A protein surface that mixes hydrocarbon with charge poses a chemical problem: a binder must cover the nonpolar side chains without stripping water from polar groups that it cannot then satisfy. The site considered here, a largely helical surface of a MarR family transcriptional regulator from Methanobrevibacter, is of this kind. The starting design, a 66-residue minibinder, meets it with two helices. Every structure and every effect on binding described here is computed, not measured.

The target sequence is MKFKRVVEYHGYDRFVEIVYTLHKNTKIYLNRTLSQYNLTGLQTLCLLIMYEQKDISQQELADLLFLTKSAVTQVTKKLEDEEYITKTKSKTDGRQYVLNLTKKGKAIIPKLENILKEWEESIGIDKADNDFIENITELADNSIELNKK

The starting binder sequence is DSAEDRAFALIFVYMAYKKYKEAKKEGKKNKKKLIKRIKVLLVLAILDLLGSLIADILKEIKKKKN

Modelled complex:
């Protein structure tokens, strides 16, 4: 019986390829569907965050996105030029600007959320196997146990 | 652009956050279903970041072959 060698290498190359394939195809799909509104993934994320958090500063947005303030300034400048957002001086710190959605910005949020919902349903996230989640959980538990004693 | 690659992982975190807020309002059966979806989305966010890293590594390997 030669079951050990088959099990040992059966899934390794396939896992890396599966992860890369998932990343690449998700990026292609979401970029294509978001482009119908002339939005990138990053621009979409900025709008969604502003919908959840009113009067967010550029620094707060940078912290949430793991970006420099300069990068956030560039992305929000484009959103301001397209009239999706407004930038106004903070009432509590006049040297800071806060960001809010315009009427146009608020109107597009349901459309962006619908794209995300349709992707989620189409890829089958609601049908994801409990065994997959349990297997990843086991790896996390083993990692914790490895650090004990 | 690495920021754009990261954006989709963070979008999955956003989707999980929205489901978390919804789950706080739901009965036991619907809450359990939403929690499962939250876990899948967070795993997908991690896998998306890993996939982005793999893409960067493959790009560097190609650059050195030329």

Each variant is compared with the parent sequence, meaning the best design so far. Mutations are always in the binder, and the residues they contact belong to the target.

The sequence containing Lys19Tyr and Ser52Ala is predicted to bind the target more tightly. In the first helix, Lys19 forms a salt bridge with target Glu120; tyrosine instead hydrogen-bonds to that glutamate and rests against it, perhaps usefully combining a polar bond with surface coverage. Position 52, in the second helix, only grazes target His23 as either residue. Both mutations enter the parent sequence.

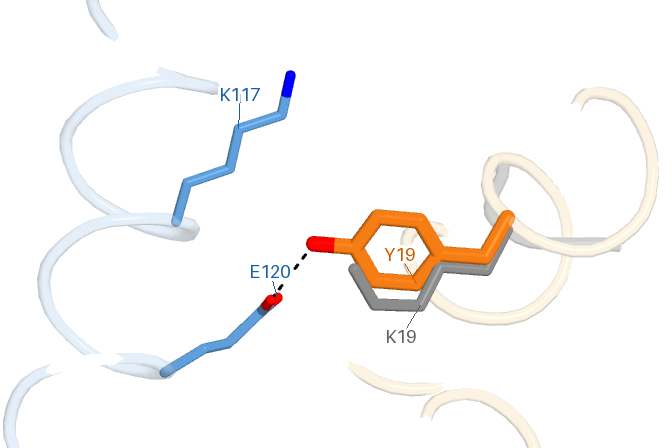
Lys19Tyr beside target Lys117 and Glu120, with the old side chain in gray, the new one in orange and target residues in blue. Only one of the repeated predictions is pictured each time, with dashes for its possible hydrogen bonds; a bond that most other predictions lack is treated as absent in the text.

With Ala7Val, Asp48Ser and Leu58Trp, the binder appears in the model to bind less tightly. Val7, in the first helix, keeps alanine's contacts with target Gly41 and Leu42, but nearby binder Glu4 loses hydrogen bonds to target Thr40 and Leu42, possibly through crowding. In the second helix, Ser48 gives up aspartate's hydrogen bonds to His23, and Trp58 lies against Val16 where leucine met Tyr20. The parent stands.

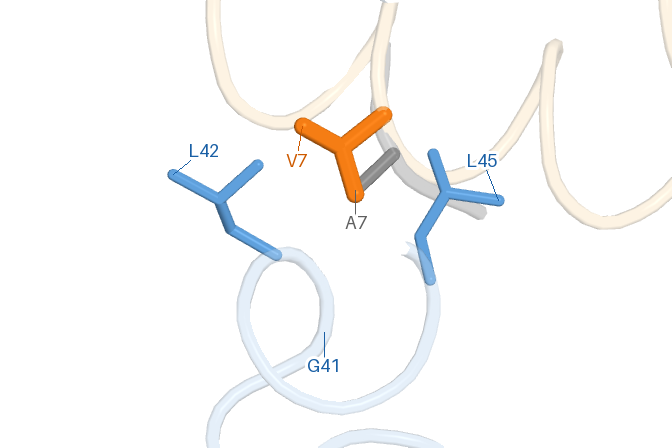
Ala7Val with target Gly41, Leu42 and Leu45.

Under Lys18Arg and Leu58Ile, predicted binding is essentially unaffected. Arg18, in the first helix, keeps lysine's salt bridge to target Glu113 and adds one to Glu52, while Ile58 covers Tyr20 as leucine does. Both mutations conserve the chemistry of their positions, and neither is kept.

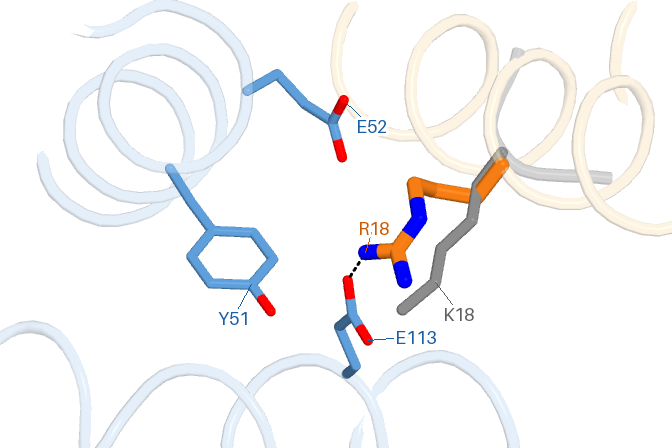
Lys18Arg with target Tyr51, Glu52 and Glu113.

The variant containing Ala7Ser, Ile11Met and Val40Ile is computed to bind more tightly. Ser7 retains alanine's contacts, reaches target Leu45 and hydrogen-bonds to the backbone of Leu42, a bond that a methyl group cannot make. One turn along, Met11 keeps Gly41, Thr44 and Leu116 but leaves Leu45 and Leu48. In the second helix, Ile40 holds Ile125 while losing Ala128 and Ile133. The new hydrogen bond may contribute, but no mutation is isolated, and all three are carried forward.

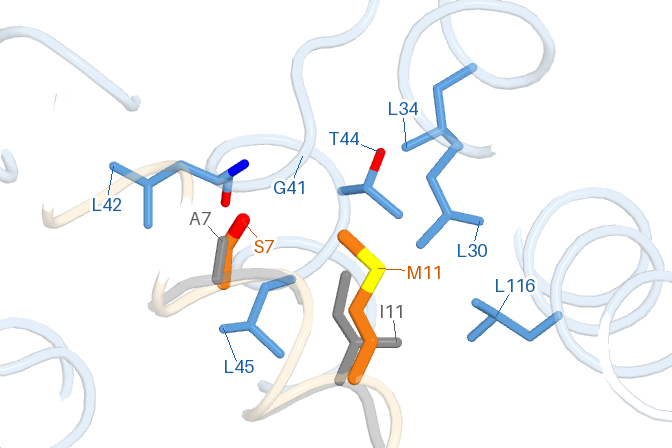
Ile11Met and Ala7Ser among target Leu30, Leu34, Gly41, Leu42, Thr44, Leu45 and Leu116.

With Arg6Asn and Tyr19Leu, the binder is expected to hold the target less tightly. Arg6, early in the first helix, hydrogen-bonds to the backbone of target Leu65 and Phe66, whereas the shorter asparagine finds no stable partner. Leu19 has no hydroxyl to offer Glu120 and scarcely reaches it. Either loss could account for the decline, and the variant is discarded.

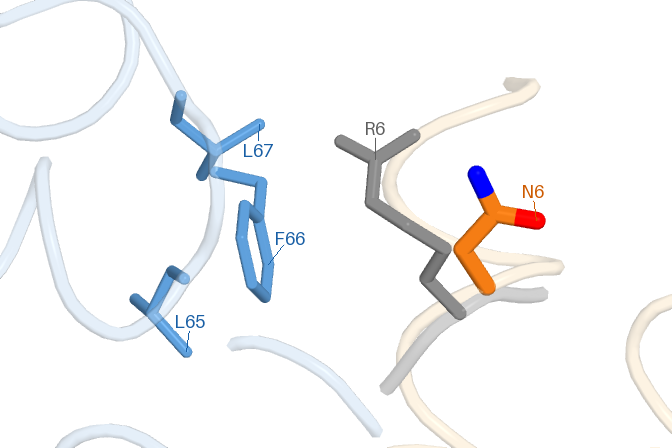
Arg6Asn near target Leu65, Phe66 and Leu67.

Under Met11Leu and Gly51Leu, predicted binding is much worse. Branched Leu11 keeps target Leu116 and picks up Leu45, but loses Gly41 and Thr44. In the second helix, Gly51 lies just within reach of Val19, Tyr20 and His23, and its replacement presses on Val19 and His23. A side chain where there was none may hold the helix away from the target, although position 11 could share the responsibility. The parent is retained.

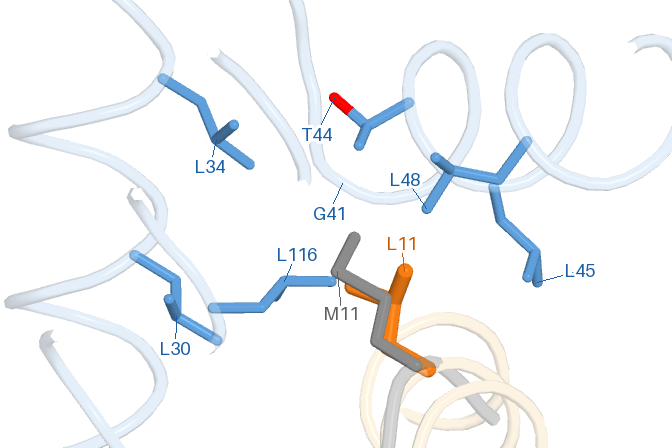
Met11Leu among target Leu30, Leu34, Gly41, Thr44, Leu45, Leu48 and Leu116.

The sequence containing Leu41Arg and Leu47Tyr, both in the second helix, is modelled as binding more loosely. Leu41 rests on target Glu120 and Ile125; arginine keeps Ile125 and forms salt bridges with Glu120 and Asp126. Tyr47 extends leucine's contact with Phe15 to Val19 and Phe132. However, binder Tyr19 loses its hold on Glu120, which suggests competition for that carboxylate, and the tyrosine at 47 brings a hydroxyl into nonpolar surroundings. Neither mutation is adopted.

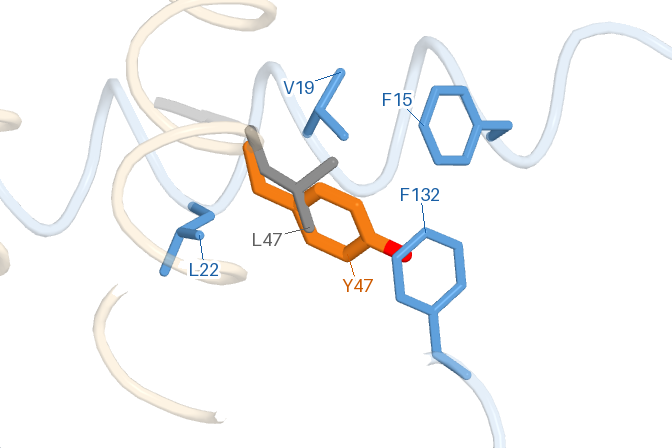
Leu47Tyr with target Phe15, Val19, Leu22 and Phe132.

With Leu41Met and Leu47Val, the binder is predicted to bind less tightly. Met41 keeps target Glu120 but loses Ile125, and the shorter Val47 exchanges Phe15 for Val19 and Leu22. Both remain hydrophobic, so the cost probably lies in shape. The parent sequence is unchanged.

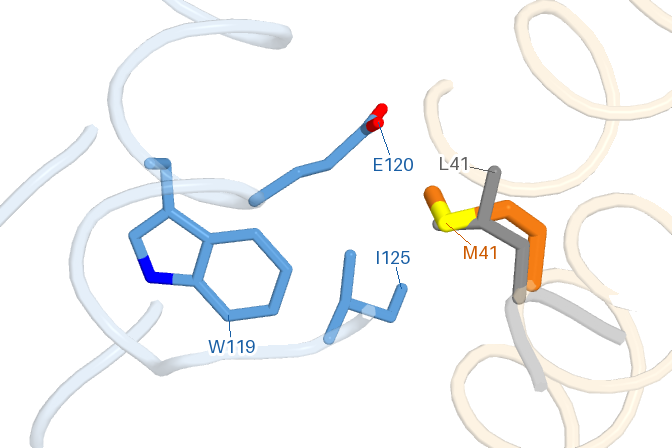
Leu41Met with target Trp119, Glu120 and Ile125.

Under Tyr17Trp and Leu50Ala, computed binding is about the same. Trp17, in the first helix, lies against target Glu52, which tyrosine only brushes. Ala50, in the second, surrenders leucine's packing with Phe15 and Val19. Either both changes matter little or they offset each other, and neither is kept.

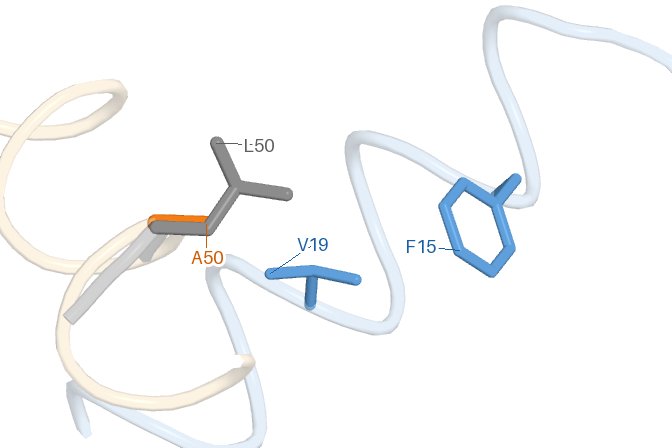
Leu50Ala with target Phe15 and Val19.

The variant containing Phe12Ile and Asp48Val is expected to bind more tightly. Ile12, in the first helix, keeps target Trp119 but vacates Thr26. Val48 gives up aspartate's hydrogen bond to His23 and settles against Leu22 and Thr26. Thr26 thus passes from one binder helix to the other, so the mutations may be complementary. Removing a charge beside nonpolar surface may also help, although the earlier Ser48 variant suggests that this alone is no guarantee. Both mutations join the parent.

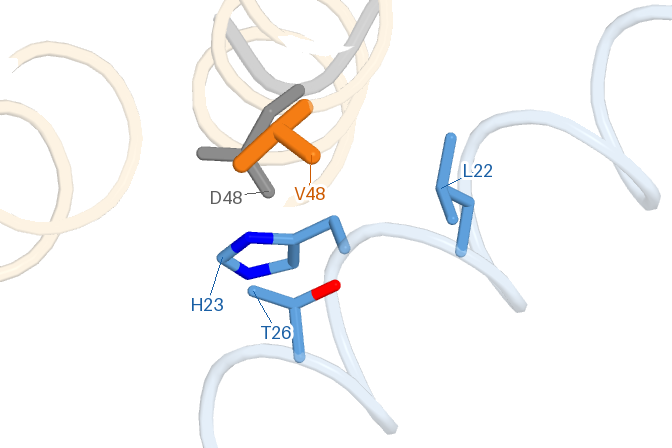
Asp48Val with target Leu22, His23 and Thr26.

With Phe8Tyr and Ala55Thr, the binder appears in the model to bind about as tightly. Tyr8, in the first helix, preserves the ring's contacts with target Lys27 and Leu30 and adds a hydrogen bond to Asn31. Thr55, in the second, only skims Tyr20, on which alanine rests. The new bond brings no net gain in this pairing, and the parent stands.

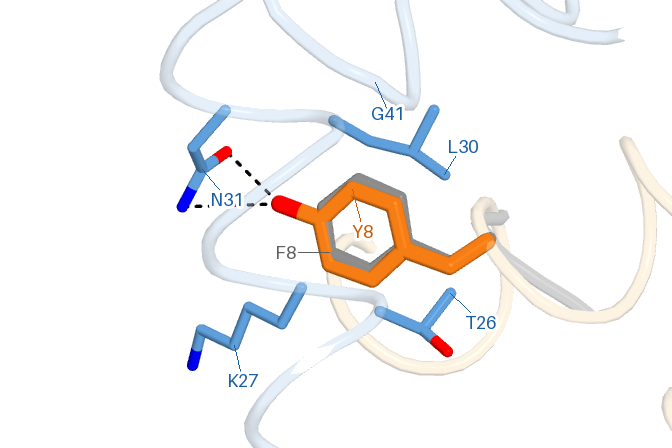
Phe8Tyr with target Thr26, Lys27, Leu30, Asn31 and Gly41.

Under Glu4Leu, Ile40Tyr and Ala52Val, predicted binding is far worse. Glu4 hydrogen-bonds to the backbone of target Gly41 and Leu42 at the start of a helix, where exposed amide groups suit a carboxylate; leucine merely touches Gly41. Tyr40 keeps Ala128 but loses Ile125, and Val52 meets His23 as alanine does. The lost backbone bonds are a plausible cause, with the bulky tyrosine another. The variant is set aside.

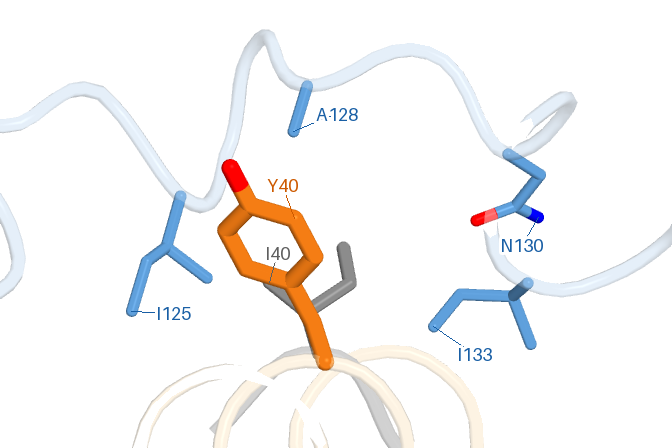
Ile40Tyr with target Ile125, Ala128, Asn130 and Ile133.

The sequence containing Ala3Leu, Lys36Glu and Ile54Arg is computed to bind much more loosely. Leu3, near the binder's amino terminus, contacts target Leu67 in place of Leu42. In the second helix, Glu36 exchanges lysine's hydrogen bond to the Ala128 backbone for one to Asn130, and places negative charge near an acidic stretch of the target. Arg54 keeps Val16 and adds Tyr20 and a salt bridge to Glu17, but introduces charge beside hydrophobic residues. The causes cannot be separated, and none of the mutations is kept.

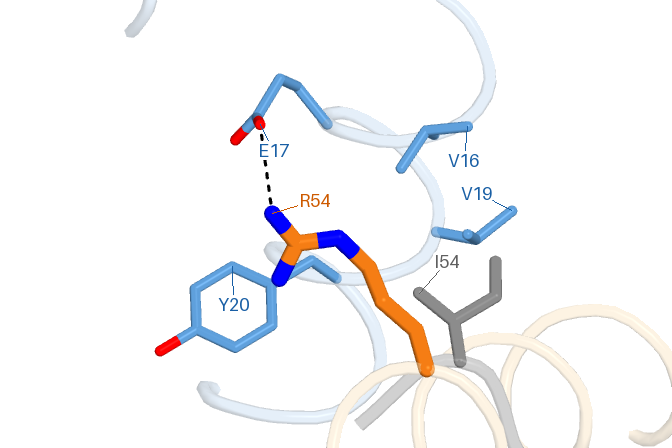
Ile54Arg with target Val16, Glu17, Val19 and Tyr20.

With Arg37Gly and Leu41Phe, the binder is predicted to bind less tightly. Arg37, in the second helix, forms salt bridges with target Glu120 and Asp126 and lies along Ile125. Glycine does none of this and also tends to destabilize helices. Since Phe41 retains leucine's partners, Glu120 and Ile125, the missing arginine is the more evident explanation, though the ring may contribute. The parent is retained.

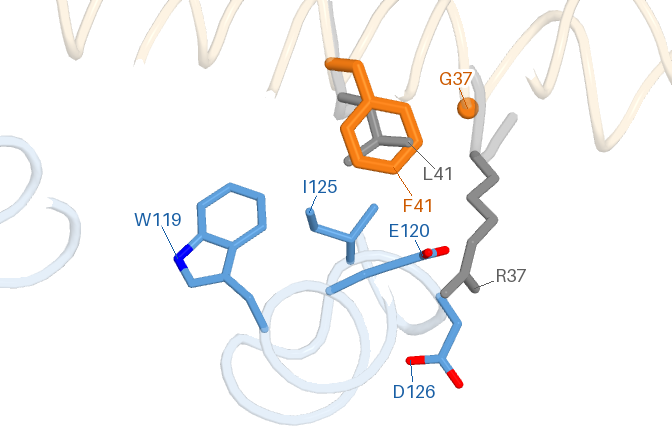
Leu41Phe and Arg37Gly with target Trp119, Glu120, Ile125 and Asp126.

Under Asp5Asn and Leu10Phe, both in the first helix, modelled binding hardly changes. Asn5 stays against target His23 and replaces a salt bridge to Lys27 with a hydrogen bond. Phe10 extends leucine's contact with Leu45 to Leu65 and Phe66. There seems to be room for the ring, but the pair offers no advantage and is not adopted.

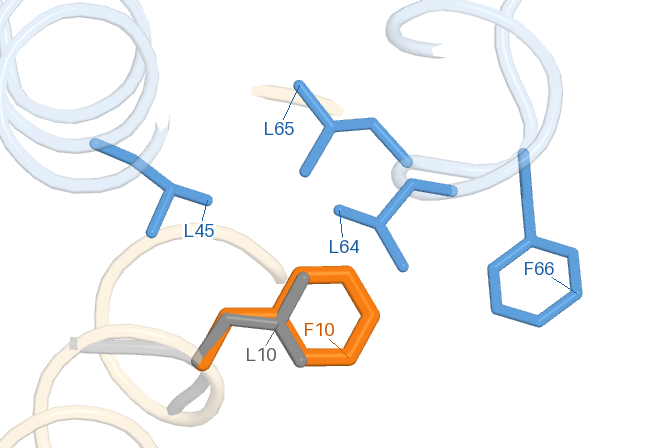
Leu10Phe with target Leu45, Leu64, Leu65 and Phe66.

The variant containing Lys36Leu and Leu41Phe is expected to bind far more loosely. Leu36 touches target Asp129, Asn130 and Ile133 but cannot make lysine's hydrogen bond to the Ala128 backbone. Phe41 adds Trp119 to leucine's contacts, while binder Arg37 loses Ile125 and its salt bridge to Asp126. Added nonpolar contact apparently fails to repay the disturbed polar interactions, and the parent stands.

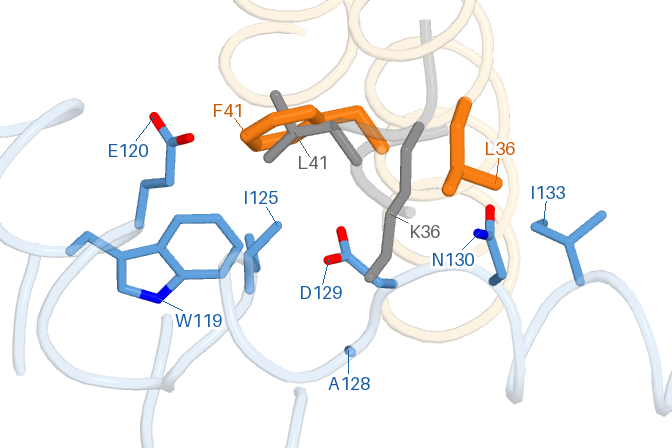
Leu41Phe and Lys36Leu with target Trp119, Glu120, Ile125, Ala128, Asp129, Asn130 and Ile133.

With Asp5Asn, Ser7Ala and Met15Arg, the binder is computed to bind about as tightly. Asn5 again hydrogen-bonds to target Lys27, and Ala7 loses Leu45 and the bond to the Leu42 backbone, so serine seems dispensable in this combination. Arg15, in the first helix, keeps methionine's contacts with Leu116 and Lys117 and gains a salt bridge to Glu120. That gain may be offset, since it sits near the like charge of Lys117 and binder Arg37 loses its own bridge to Glu120. The parent is unchanged.

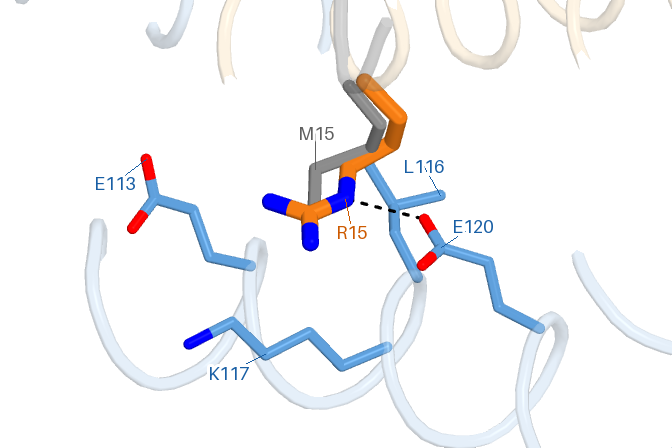
Met15Arg with target Glu113, Leu116, Lys117 and Glu120.

Under Phe8Tyr and Leu41Met, predicted binding is essentially unaffected. Tyr8 again adds a hydrogen bond to target Asn31 without evident benefit, and Met41 here keeps both Glu120 and Ile125. This tolerance points to Leu47Val as the likelier liability in the earlier Met41 variant, although the parent sequences differ. Neither mutation is kept.

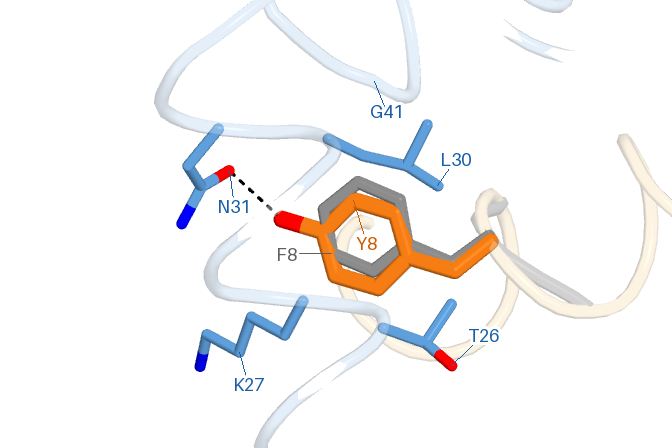
Phe8Tyr beside target Thr26, Lys27, Leu30, Asn31 and Gly41.

The best design overall therefore carries Ala7Ser, Ile11Met, Phe12Ile, Lys19Tyr, Val40Ile, Asp48Val and Ser52Ala. It is predicted to bind far better than the starting design, and its interface is modelled with confidence.

Its sequence is DSAEDRSFALMIVYMAYKYYKEAKKEGKKNKKKLIKRIKILLVLAILVLLGALIADILKEIKKKKN

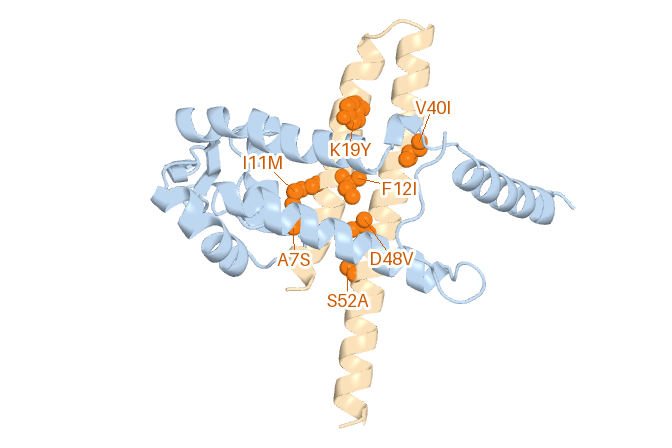
The final complex, with the target in pale blue, the binder in pale orange and side chains that differ from the start as orange spheres.

Because mutations come in groups, what the predictions favor is clearer as a pattern than residue by residue. In the binder's first helix, they favor polar side chains that reach the target's backbone: Glu4 at Gly41 and Leu42, and Arg6 at Leu65 and Phe66. Position 7 suits a small residue, serine or alanine. Beyond it, the preferred arrangement has an aromatic ring at 8 against Lys27 and Leu30, methionine at 11 against Thr44 and Leu116, isoleucine at 12 against Trp119, and tyrosine at 19 bonded to Glu120.

In the second helix, the predictions favor Lys36 and Arg37 beside the target's acidic stretch from Glu120 to Asp129, followed by aliphatic residues of moderate size: isoleucine at 40 and leucine or methionine at 41 against Ile125, leucine at 47 against Phe15, and valine at 48 against Leu22 and Thr26. Positions 51 and 52 appear best left small, and 54 hydrophobic. The changes to avoid are those that remove hydrogen bonds to the target's backbone, put aromatic rings at 40, 41 or 47, fill the space at Gly51, or crowd further positive charge around Glu120, which the binder already engages.